Side-chain replacements in a nanobody against a LigA domain protein

The target was a bacterial protein containing the LigA subunit domain of the extradiol ring-cleavage dioxygenase LigAB.

Target sequence: MAAVTPESSAHYHFPPAAAYRLNRCLFALKSDDAFRARYVADPDGAMRALGLDEADQAALRGGDRDDLVARGAHPYLVFMADLRLRMDRGTTTFEYF

Starting nanobody: QVQLVESGGGLVQAGGSLRLSCAASGSTDSISNYGWYRQAPGKQRELVAAIFSNGGDKYGDFVKGRFTISRGNAKNTVYLQMNSLSVEDTAVYYCAAKAWISSFYYKTYWGQGTQVTVSS

The predicted pose of the binder on its target:
């Protein structure tokens, strides 16, 4: 197990620590109504509270699906979080300010 | 990007009225709502009024029917009519606009603020 610096995909697909927190954020955006409301009210504060580093925060601010996936975001979570936020924009703009 | 310019602030006697205006420019199609906030020295910024794209509105509890937020017709201008002003209304008033600028980022744009001073 200690053998080697496993640089290749032959070993594991562990997300890096930043990718873990990025995917937690996306999962919360799709699944947690209370977190999503906090995120819409203060996205920078919500991202900091989950421990996202500045690079991950910038990637979310930019919103580019390919960039997020390249950083280790699961494509399903990117799709579902985007969809859930768009649905909330159509029905909950009234509540956020 | 969105830019907001407030106008209409100034000095007014207690019991008087004042009308604030906020003109928005830039990428205004992305704006979902506008609001007026105020901040007195040593206090936290607080919501005065908000107006949404569906025509709904909301007011801070302290407004008690004295203020009215409204929107120009198909324009990017919002107004705050302030009546029955008292010294407790003295503050800097800020226009704010909230917009989705990407799939995952909801941003608040702020004006520079306009001073309202109510003298007794």
């Amino acid at each position: 197990m200690a053998a080697v610096t496993p640089e290749s995909s032959a070993h594991y697909h562990f997300p890096p620590a930043a990718a873990y927190r990025l995917n937690r954020c996306l999962f919360a955006l799709k699944s947690d109504d209370a977190f999503r409301a906090r995120y819409v009210a203060d996205p920078d504060g919500a991202m900091r509270a989950l421990g996202l580093d500045e690079a991950d925060q910038a990637a979310l601010r930019g919103g580019d699906r390919d960039d997020l996936v390249a950083r280790g975001a699961h494509p399903y979570l990117v799709f579902m979080a985007d969809l859930r936020l768009r649905m909330d924009r159509g029905t909950t703009t009234f509540e956020y300010f | 990007q969105v830019q907001l310019v407030e106008s209409g602030g100034g000095l007014v006697q207690a019991g008087g009225s004042l009308r604030l205006s906020c003109a928005a420019s830039g990428s205004t199609d992305s704006i979902s709502n506008y609001g007026w906030y105020r901040q007195a020295p040593g206090k936290q910024r607080e919501l005065v009024a908000a107006i949404f794209s569906n025509g709904g509105d909301k007011y801070g509890d302290f407004v008690k029917g004295r203020f009215t937020i409204s929107r120009g017709n198909a324009k990017n201008t919002v107004y705050l009519q302030m009546n029955s002003l008292s010294v407790e209304d003295t503050a800097v008033y800020y226009c704010a606009a909230k917009a989705w600028i990407s799939s995952f980022y909801y941003k608040t744009y702020w004006g520079q603020g306009t001073q309202v001073t109510v003298s007794s």

All structures were predicted, and every change in binding was computed from them rather than measured. Residues are numbered sequentially along each chain, not by an antibody scheme.

The starting design sat against the target's helices mainly through CDR3. Binder F104 reached into a largely nonpolar pocket formed by target L26, L60, L68, V78, A81, D82 and L85, while its backbone hydrogen-bonded to Y39. Binder Y105 lay against target P43, D44 and R61, with a hydrogen bond to D44, and binder S102 bonded to the backbone of R61. Binder W100 rested on target V40, L85 and R89, and binder Y106 also met V40. At the target's C-terminal tail, F94 touched binder F52, and F97 touched binder L47, A50, K58 and K98.

Each candidate was compared with its parent, the best design up to that point.

1. Replacing F with M at position 104 in CDR3 was predicted to be harmless. Methionine reached the same pocket residues as phenylalanine and kept the backbone hydrogen bond to target Y39, suggesting that a flexible nonpolar chain could stand in for the ring. With no clear gain, the starting design remained the parent.

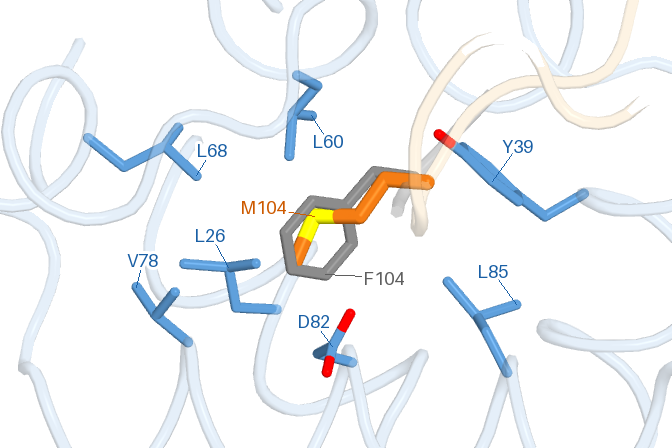
F to M at binder position 104, with the old side chain gray, the new one orange, and target residues including L26, L60 and L85 blue. In every panel, a dashed line is a polar contact in that particular model; some don't hold up in repeat predictions, and the text doesn't count them.

2. K to I at position 58 in CDR2, together with Y to W at position 105 in CDR3, ranked lower. The lysine had touched target F97, and the tyrosine had hydrogen-bonded to target D44. The candidate could not be placed reliably on the target, and neither replacement could be singled out as the cause.

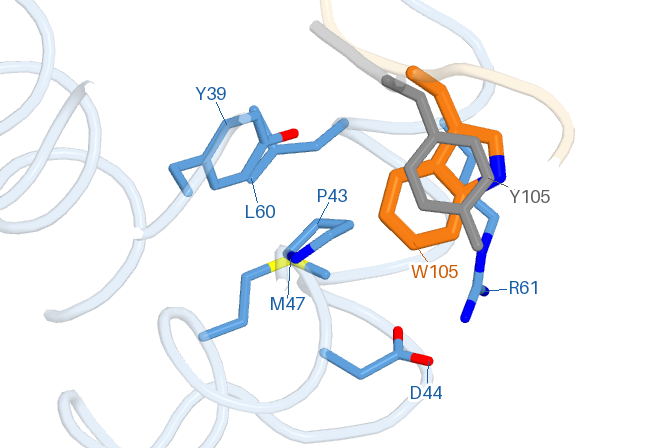
Y to W at binder position 105, near target P43, D44 and R61.

3. With A to W at position 50 and F to N at position 52, both in CDR2, predicted affinity rose. The old residues had touched target F97 and F94 respectively, yet neither new one made a steady contact. Instead the nanobody shifted: its N54 and K98 gained hydrogen bonds to the backbones of target G90 and V40, while its L47 and K58 left F97 and its W100 left V40. The benefit may have come from this new seating. Both replacements were carried forward in the new parent.

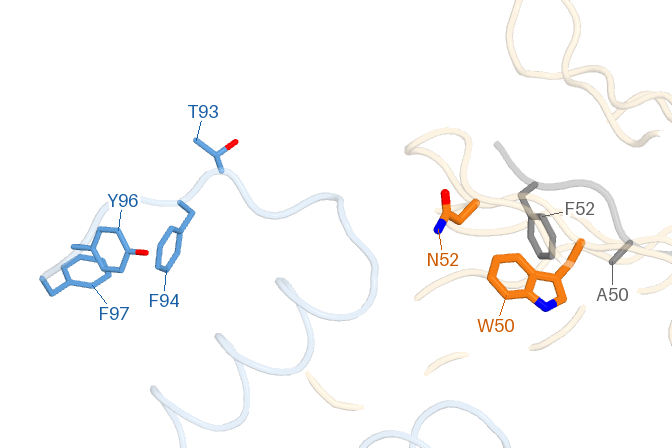
A to W at binder position 50 and F to N at 52, with target T93, F94, Y96 and F97.

4. Changing F to G at position 104 made predicted binding far weaker. No dependable model of the complex emerged. Glycine has no side chain, so it presumably left empty the pocket that both phenylalanine and methionine had filled.

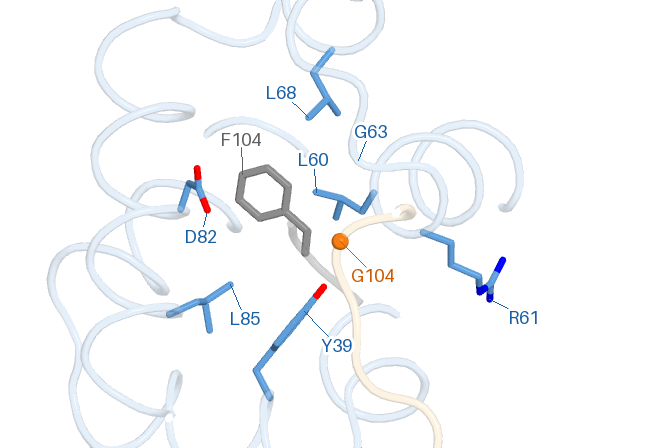
F to G at binder position 104, laid onto the parent's pose among target Y39, L60, L68 and L85.

5. Y to F at position 105 was computed to be unfavorable. In the parent, tyrosine lay against target P43, D44, M47 and R61 and hydrogen-bonded to D44. The candidate's placement was uncertain, but phenylalanine lacks only the hydroxyl, which pointed to that bond as a useful one.

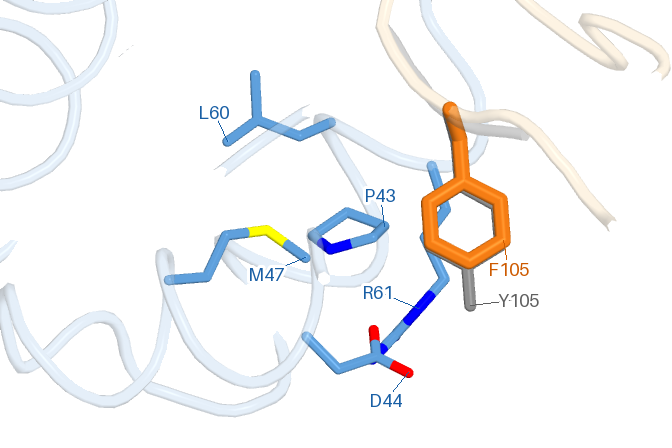
Y to F at binder position 105, beside target P43, D44, M47 and R61.

6. A candidate combining N to Q at position 54 in CDR2 with S to Y at position 102 in CDR3 ranked far lower. The original residues had hydrogen-bonded to the target backbone, at G90 and R61 respectively, and the new contacts could not be established. Longer side chains may not have fitted such close approaches, though the two effects were not separated.

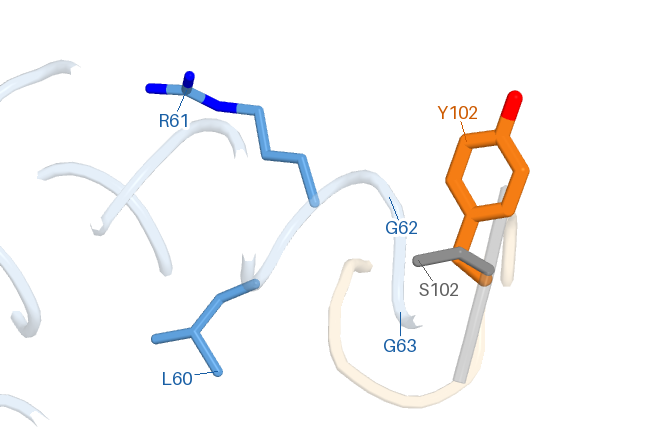
S to Y at binder position 102, alongside target L60, R61, G62 and G63.

7. S to T at position 102 left predicted affinity about the same. Threonine, which also carries a hydroxyl, preserved the bond to the backbone of target R61 and added contact with R61 and G62. Elsewhere, packing was lost between binder N54 and target G90, and between binder Y105 and target M47. There appeared to be room for an extra methyl group, but the parent kept serine.

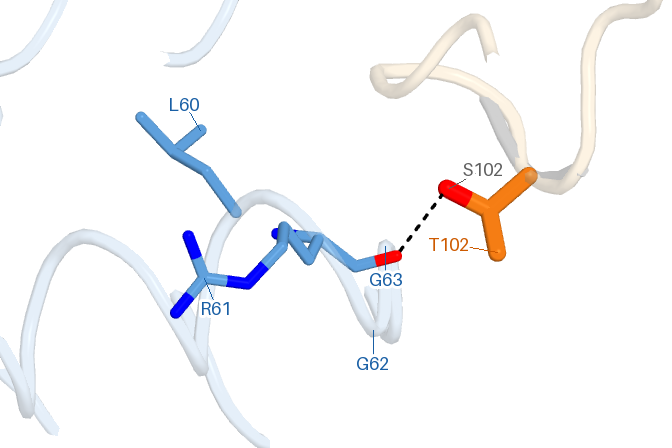
S to T at binder position 102, next to target R61 and G62.

8. Exchanging W for Y at position 100 in CDR3 was computed to be neutral. The smaller ring still leaned on target R89 but no longer reached L85, which suggested that this contact with L85 was dispensable. Tryptophan was retained.

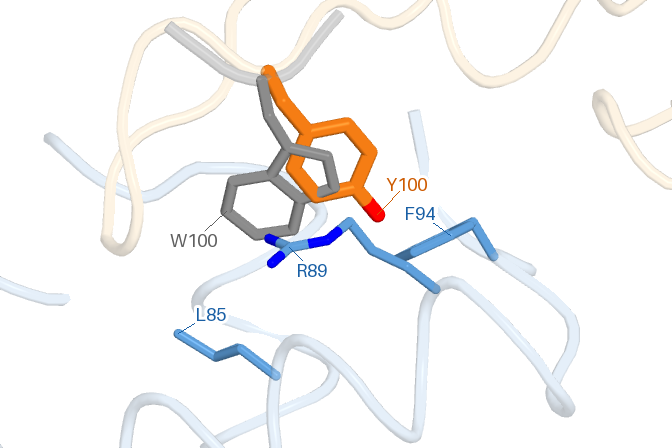
W to Y at binder position 100, with target L85, R89 and F94.

9. With Y to N at position 105, predicted affinity fell sharply. The model gave no trustworthy arrangement of the two proteins. Asparagine can form hydrogen bonds, but it was probably too short to reach target D44 while covering P43, M47 and R61 as the tyrosine had.

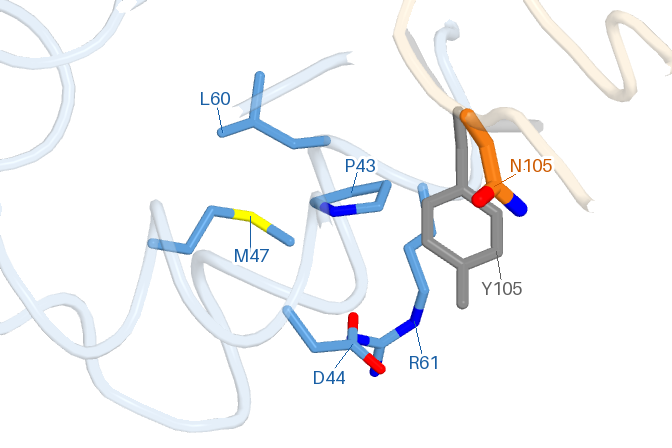
Y to N at binder position 105, near target P43, D44, M47 and R61.

10. S to L at position 53 in CDR2, paired with F to M at position 104, ranked about level with the parent. Position 53 stayed peripheral, grazing target R89 as serine and G90 as leucine. Methionine again occupied the pocket, this time without reaching target L60 or A81. Binder S103 gained a hydrogen bond to target D82, while binder N54 let go of target G90. Neither replacement was kept.

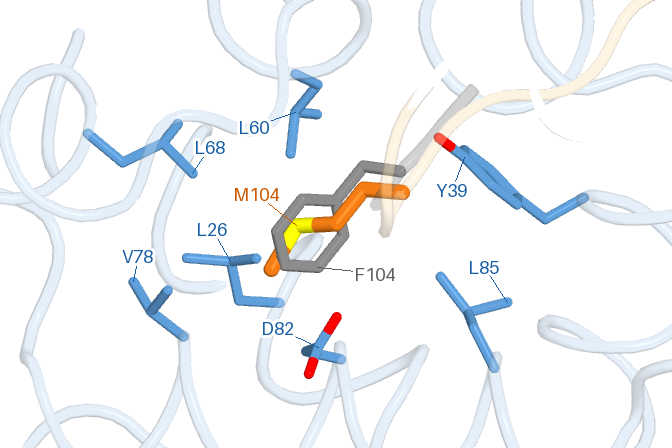
F to M at binder position 104, among target L26, L68, V78 and L85.

11. Together, W to Y at position 100 and Y to W at position 105 were predicted to be very harmful. The new contacts could not be modelled with confidence. Since the first replacement had been neutral alone, suspicion fell on the second, or on the combination. Tryptophan is bulkier than tyrosine and has no hydroxyl to offer target D44.

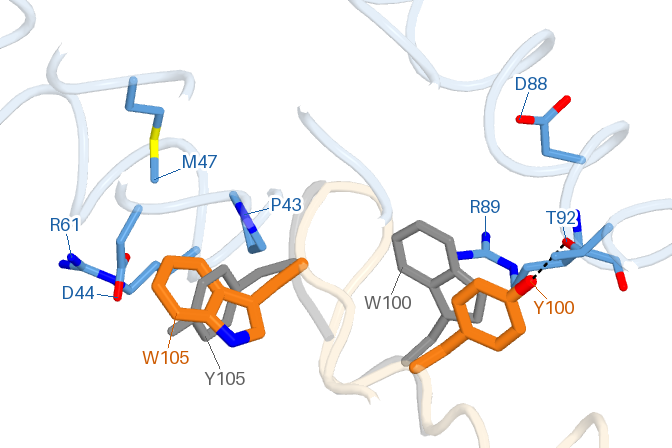
W to Y at binder position 100 and Y to W at 105, with target P43, D44, R61 and R89.

12. F to W at position 104 with Y to R at position 105 gave much weaker predicted binding. The complex had no well-defined geometry. Tryptophan may have crowded the pocket that held phenylalanine, and arginine would have traded a ring for a positive charge near target R61, but their shares of the loss were unknown.

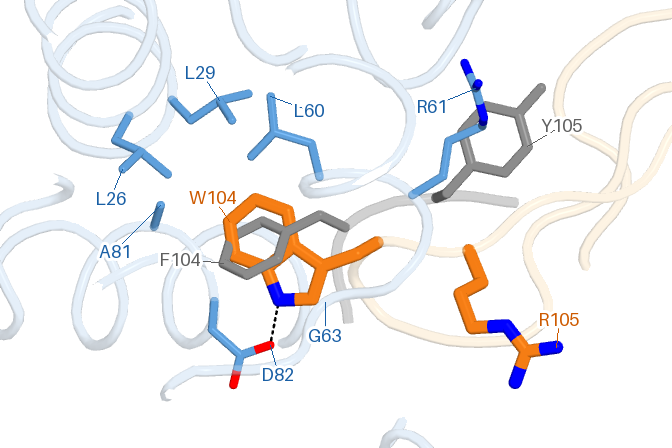
F to W at binder position 104 and Y to R at 105, with target L26, L29, R61 and D82.

13. The candidate carrying Y to L at position 105 ranked far lower. Its position on the target was unresolved. Leucine offered neither the flat ring nor the hydroxyl, and its loss was larger than that of phenylalanine, suggesting that the patch around target P43 and D44 rewarded aromatic shape as well as a hydrogen bond.

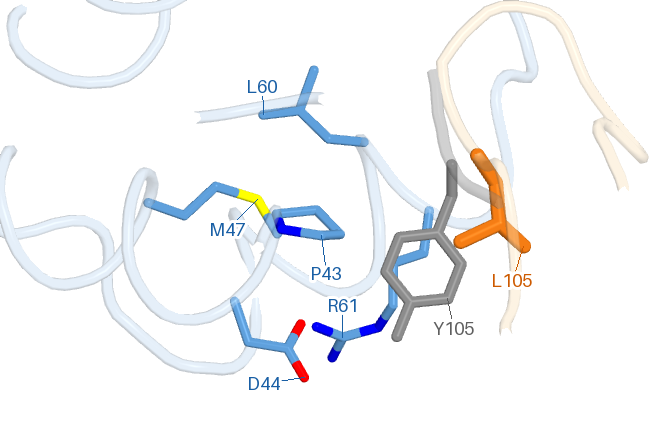
Y to L at binder position 105, beside target P43, D44 and M47.

14. S to H at position 103 in CDR3 was predicted to be harmless. Serine had only brushed target G63, D82, L85 and R86, whereas histidine lay against D82 and hydrogen-bonded to both R65 and D82. Binder N54 lost its bond to target G90, however. That loss, or the cost of stripping water from polar groups, may have offset the new bonds, and the parent was unchanged.

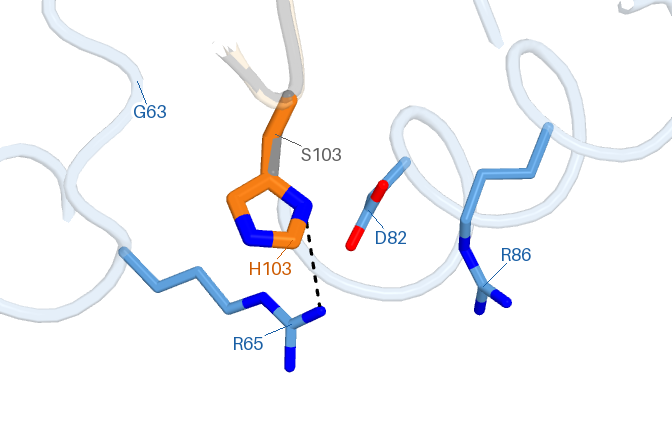
S to H at binder position 103, with target G63, R65, D82 and R86.

15. Replacing S with Y at position 103 was computed to be unfavorable. No reliable structure was available to show why. One possibility was that the long, rigid tyrosine overran a space near target R65 and D82 that had accommodated the smaller histidine ring.

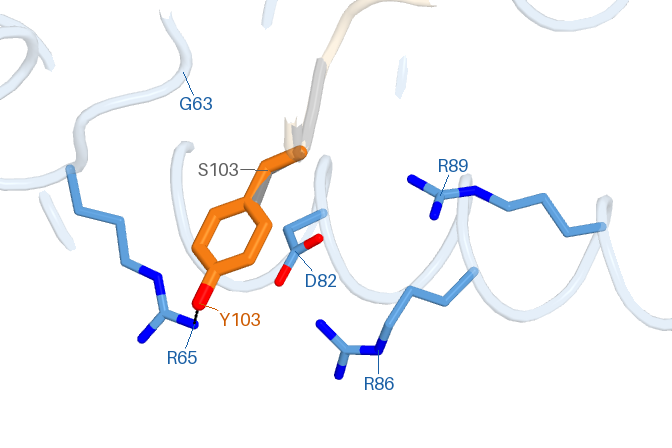
S to Y at binder position 103, near target R65, D82, R86 and R89.

16. On changing Y to P at position 106 in CDR3, predicted affinity rose greatly. Tyrosine had rested on target V40, and proline kept that contact while adding P43. Binder W100 also regained V40, although binder N54 no longer packed against target G90. Proline restricts the backbone, so besides fitting this small nonpolar surface it may have steadied the loop bearing F104 and Y105. This candidate became the parent.

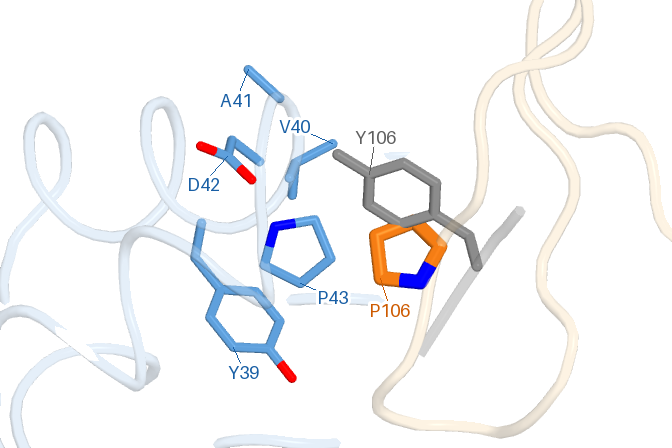
Y to P at binder position 106, alongside target V40, A41 and P43.

17. S to W at position 102 was predicted to be very harmful. Serine's hydrogen bond to the backbone of target R61 disappeared, and tryptophan only skimmed that residue. Taken with the tolerance of threonine, this suggested a site suited to a small side chain with a hydroxyl.

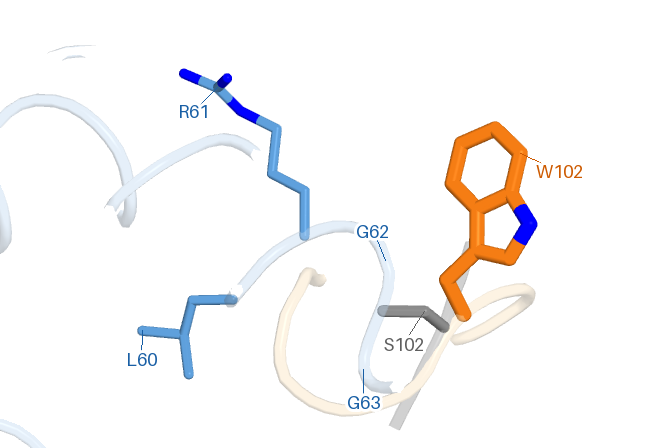
S to W at binder position 102, with target L60, R61, G62 and G63.

18. K to F at position 98 in CDR3 left predicted binding essentially unchanged. Phenylalanine stayed against target V40 but could not reproduce lysine's hydrogen bond to its backbone. New contacts may have compensated: binder N33 met target R89, and binder Y37 touched target A41 and bonded to the backbone of target A37. The parent kept lysine.

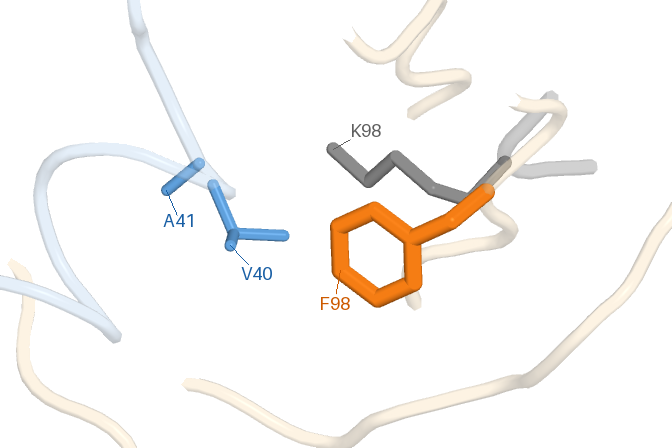
K to F at binder position 98, next to target V40 and A41.

19. The candidate with S to I at position 103 ranked higher. Where serine had made only glancing contact, isoleucine settled against target G63, R65 and D82. At the target's tail, F94 and F97 gained contact with binder W50, and F97 also with the binder's framework residue Y37. A compact, branched side chain probably filled the space well, since even charged residues have nonpolar carbons to pack against. The replacement was kept.

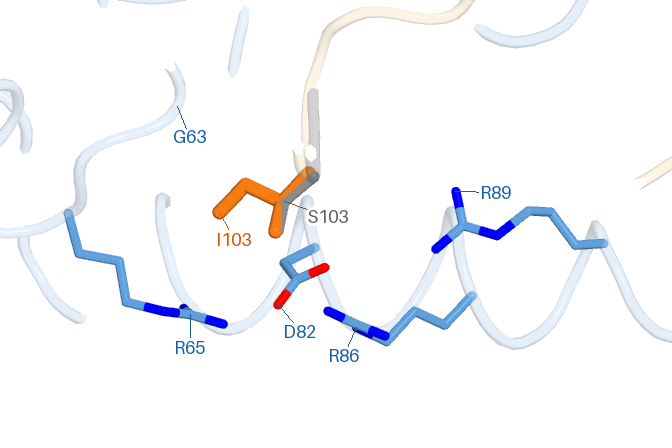
S to I at binder position 103, among target G63, R65, D82 and R86.

Candidate 19 was the best design overall, with far stronger predicted binding than the start. It carried A to W at position 50, F to N at 52, S to I at 103 and Y to P at 106.

Final nanobody: QVQLVESGGGLVQAGGSLRLSCAASGSTDSISNYGWYRQAPGKQRELVAWINSNGGDKYGDFVKGRFTISRGNAKNTVYLQMNSLSVEDTAVYYCAAKAWISIFYPKTYWGQGTQVTVSS

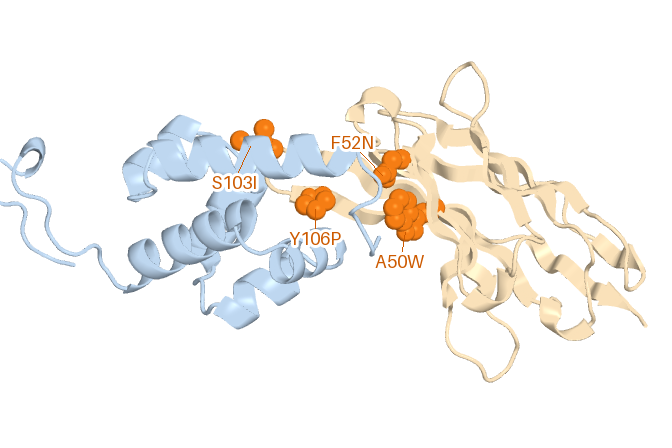
The whole final complex, with the target pale blue, the binder pale orange and the side chains that differ from the start as orange spheres.

Against this target, the predictions favored an interface built around binder positions 104 and 105. Position 104 called for a sizeable nonpolar side chain in the leucine-rich pocket, either phenylalanine or methionine. At 105, nothing tried matched tyrosine, with its ring against target P43 and R61 and its hydrogen bond to D44. Around these, the predictions favored serine or threonine at 102, isoleucine at 103 and especially proline at 106, while tolerating phenylalanine at 98 and tyrosine at 100.

In CDR2, W50 and N52 were favored as a pair. In the final model the tryptophan lay against target T92, F94 and F97, and the asparagine bonded to the backbone of target T91. The predictions argued against emptying the pocket at 104, giving up the ring or hydroxyl at 105, and placing a large aromatic residue at 102 or tyrosine at 103.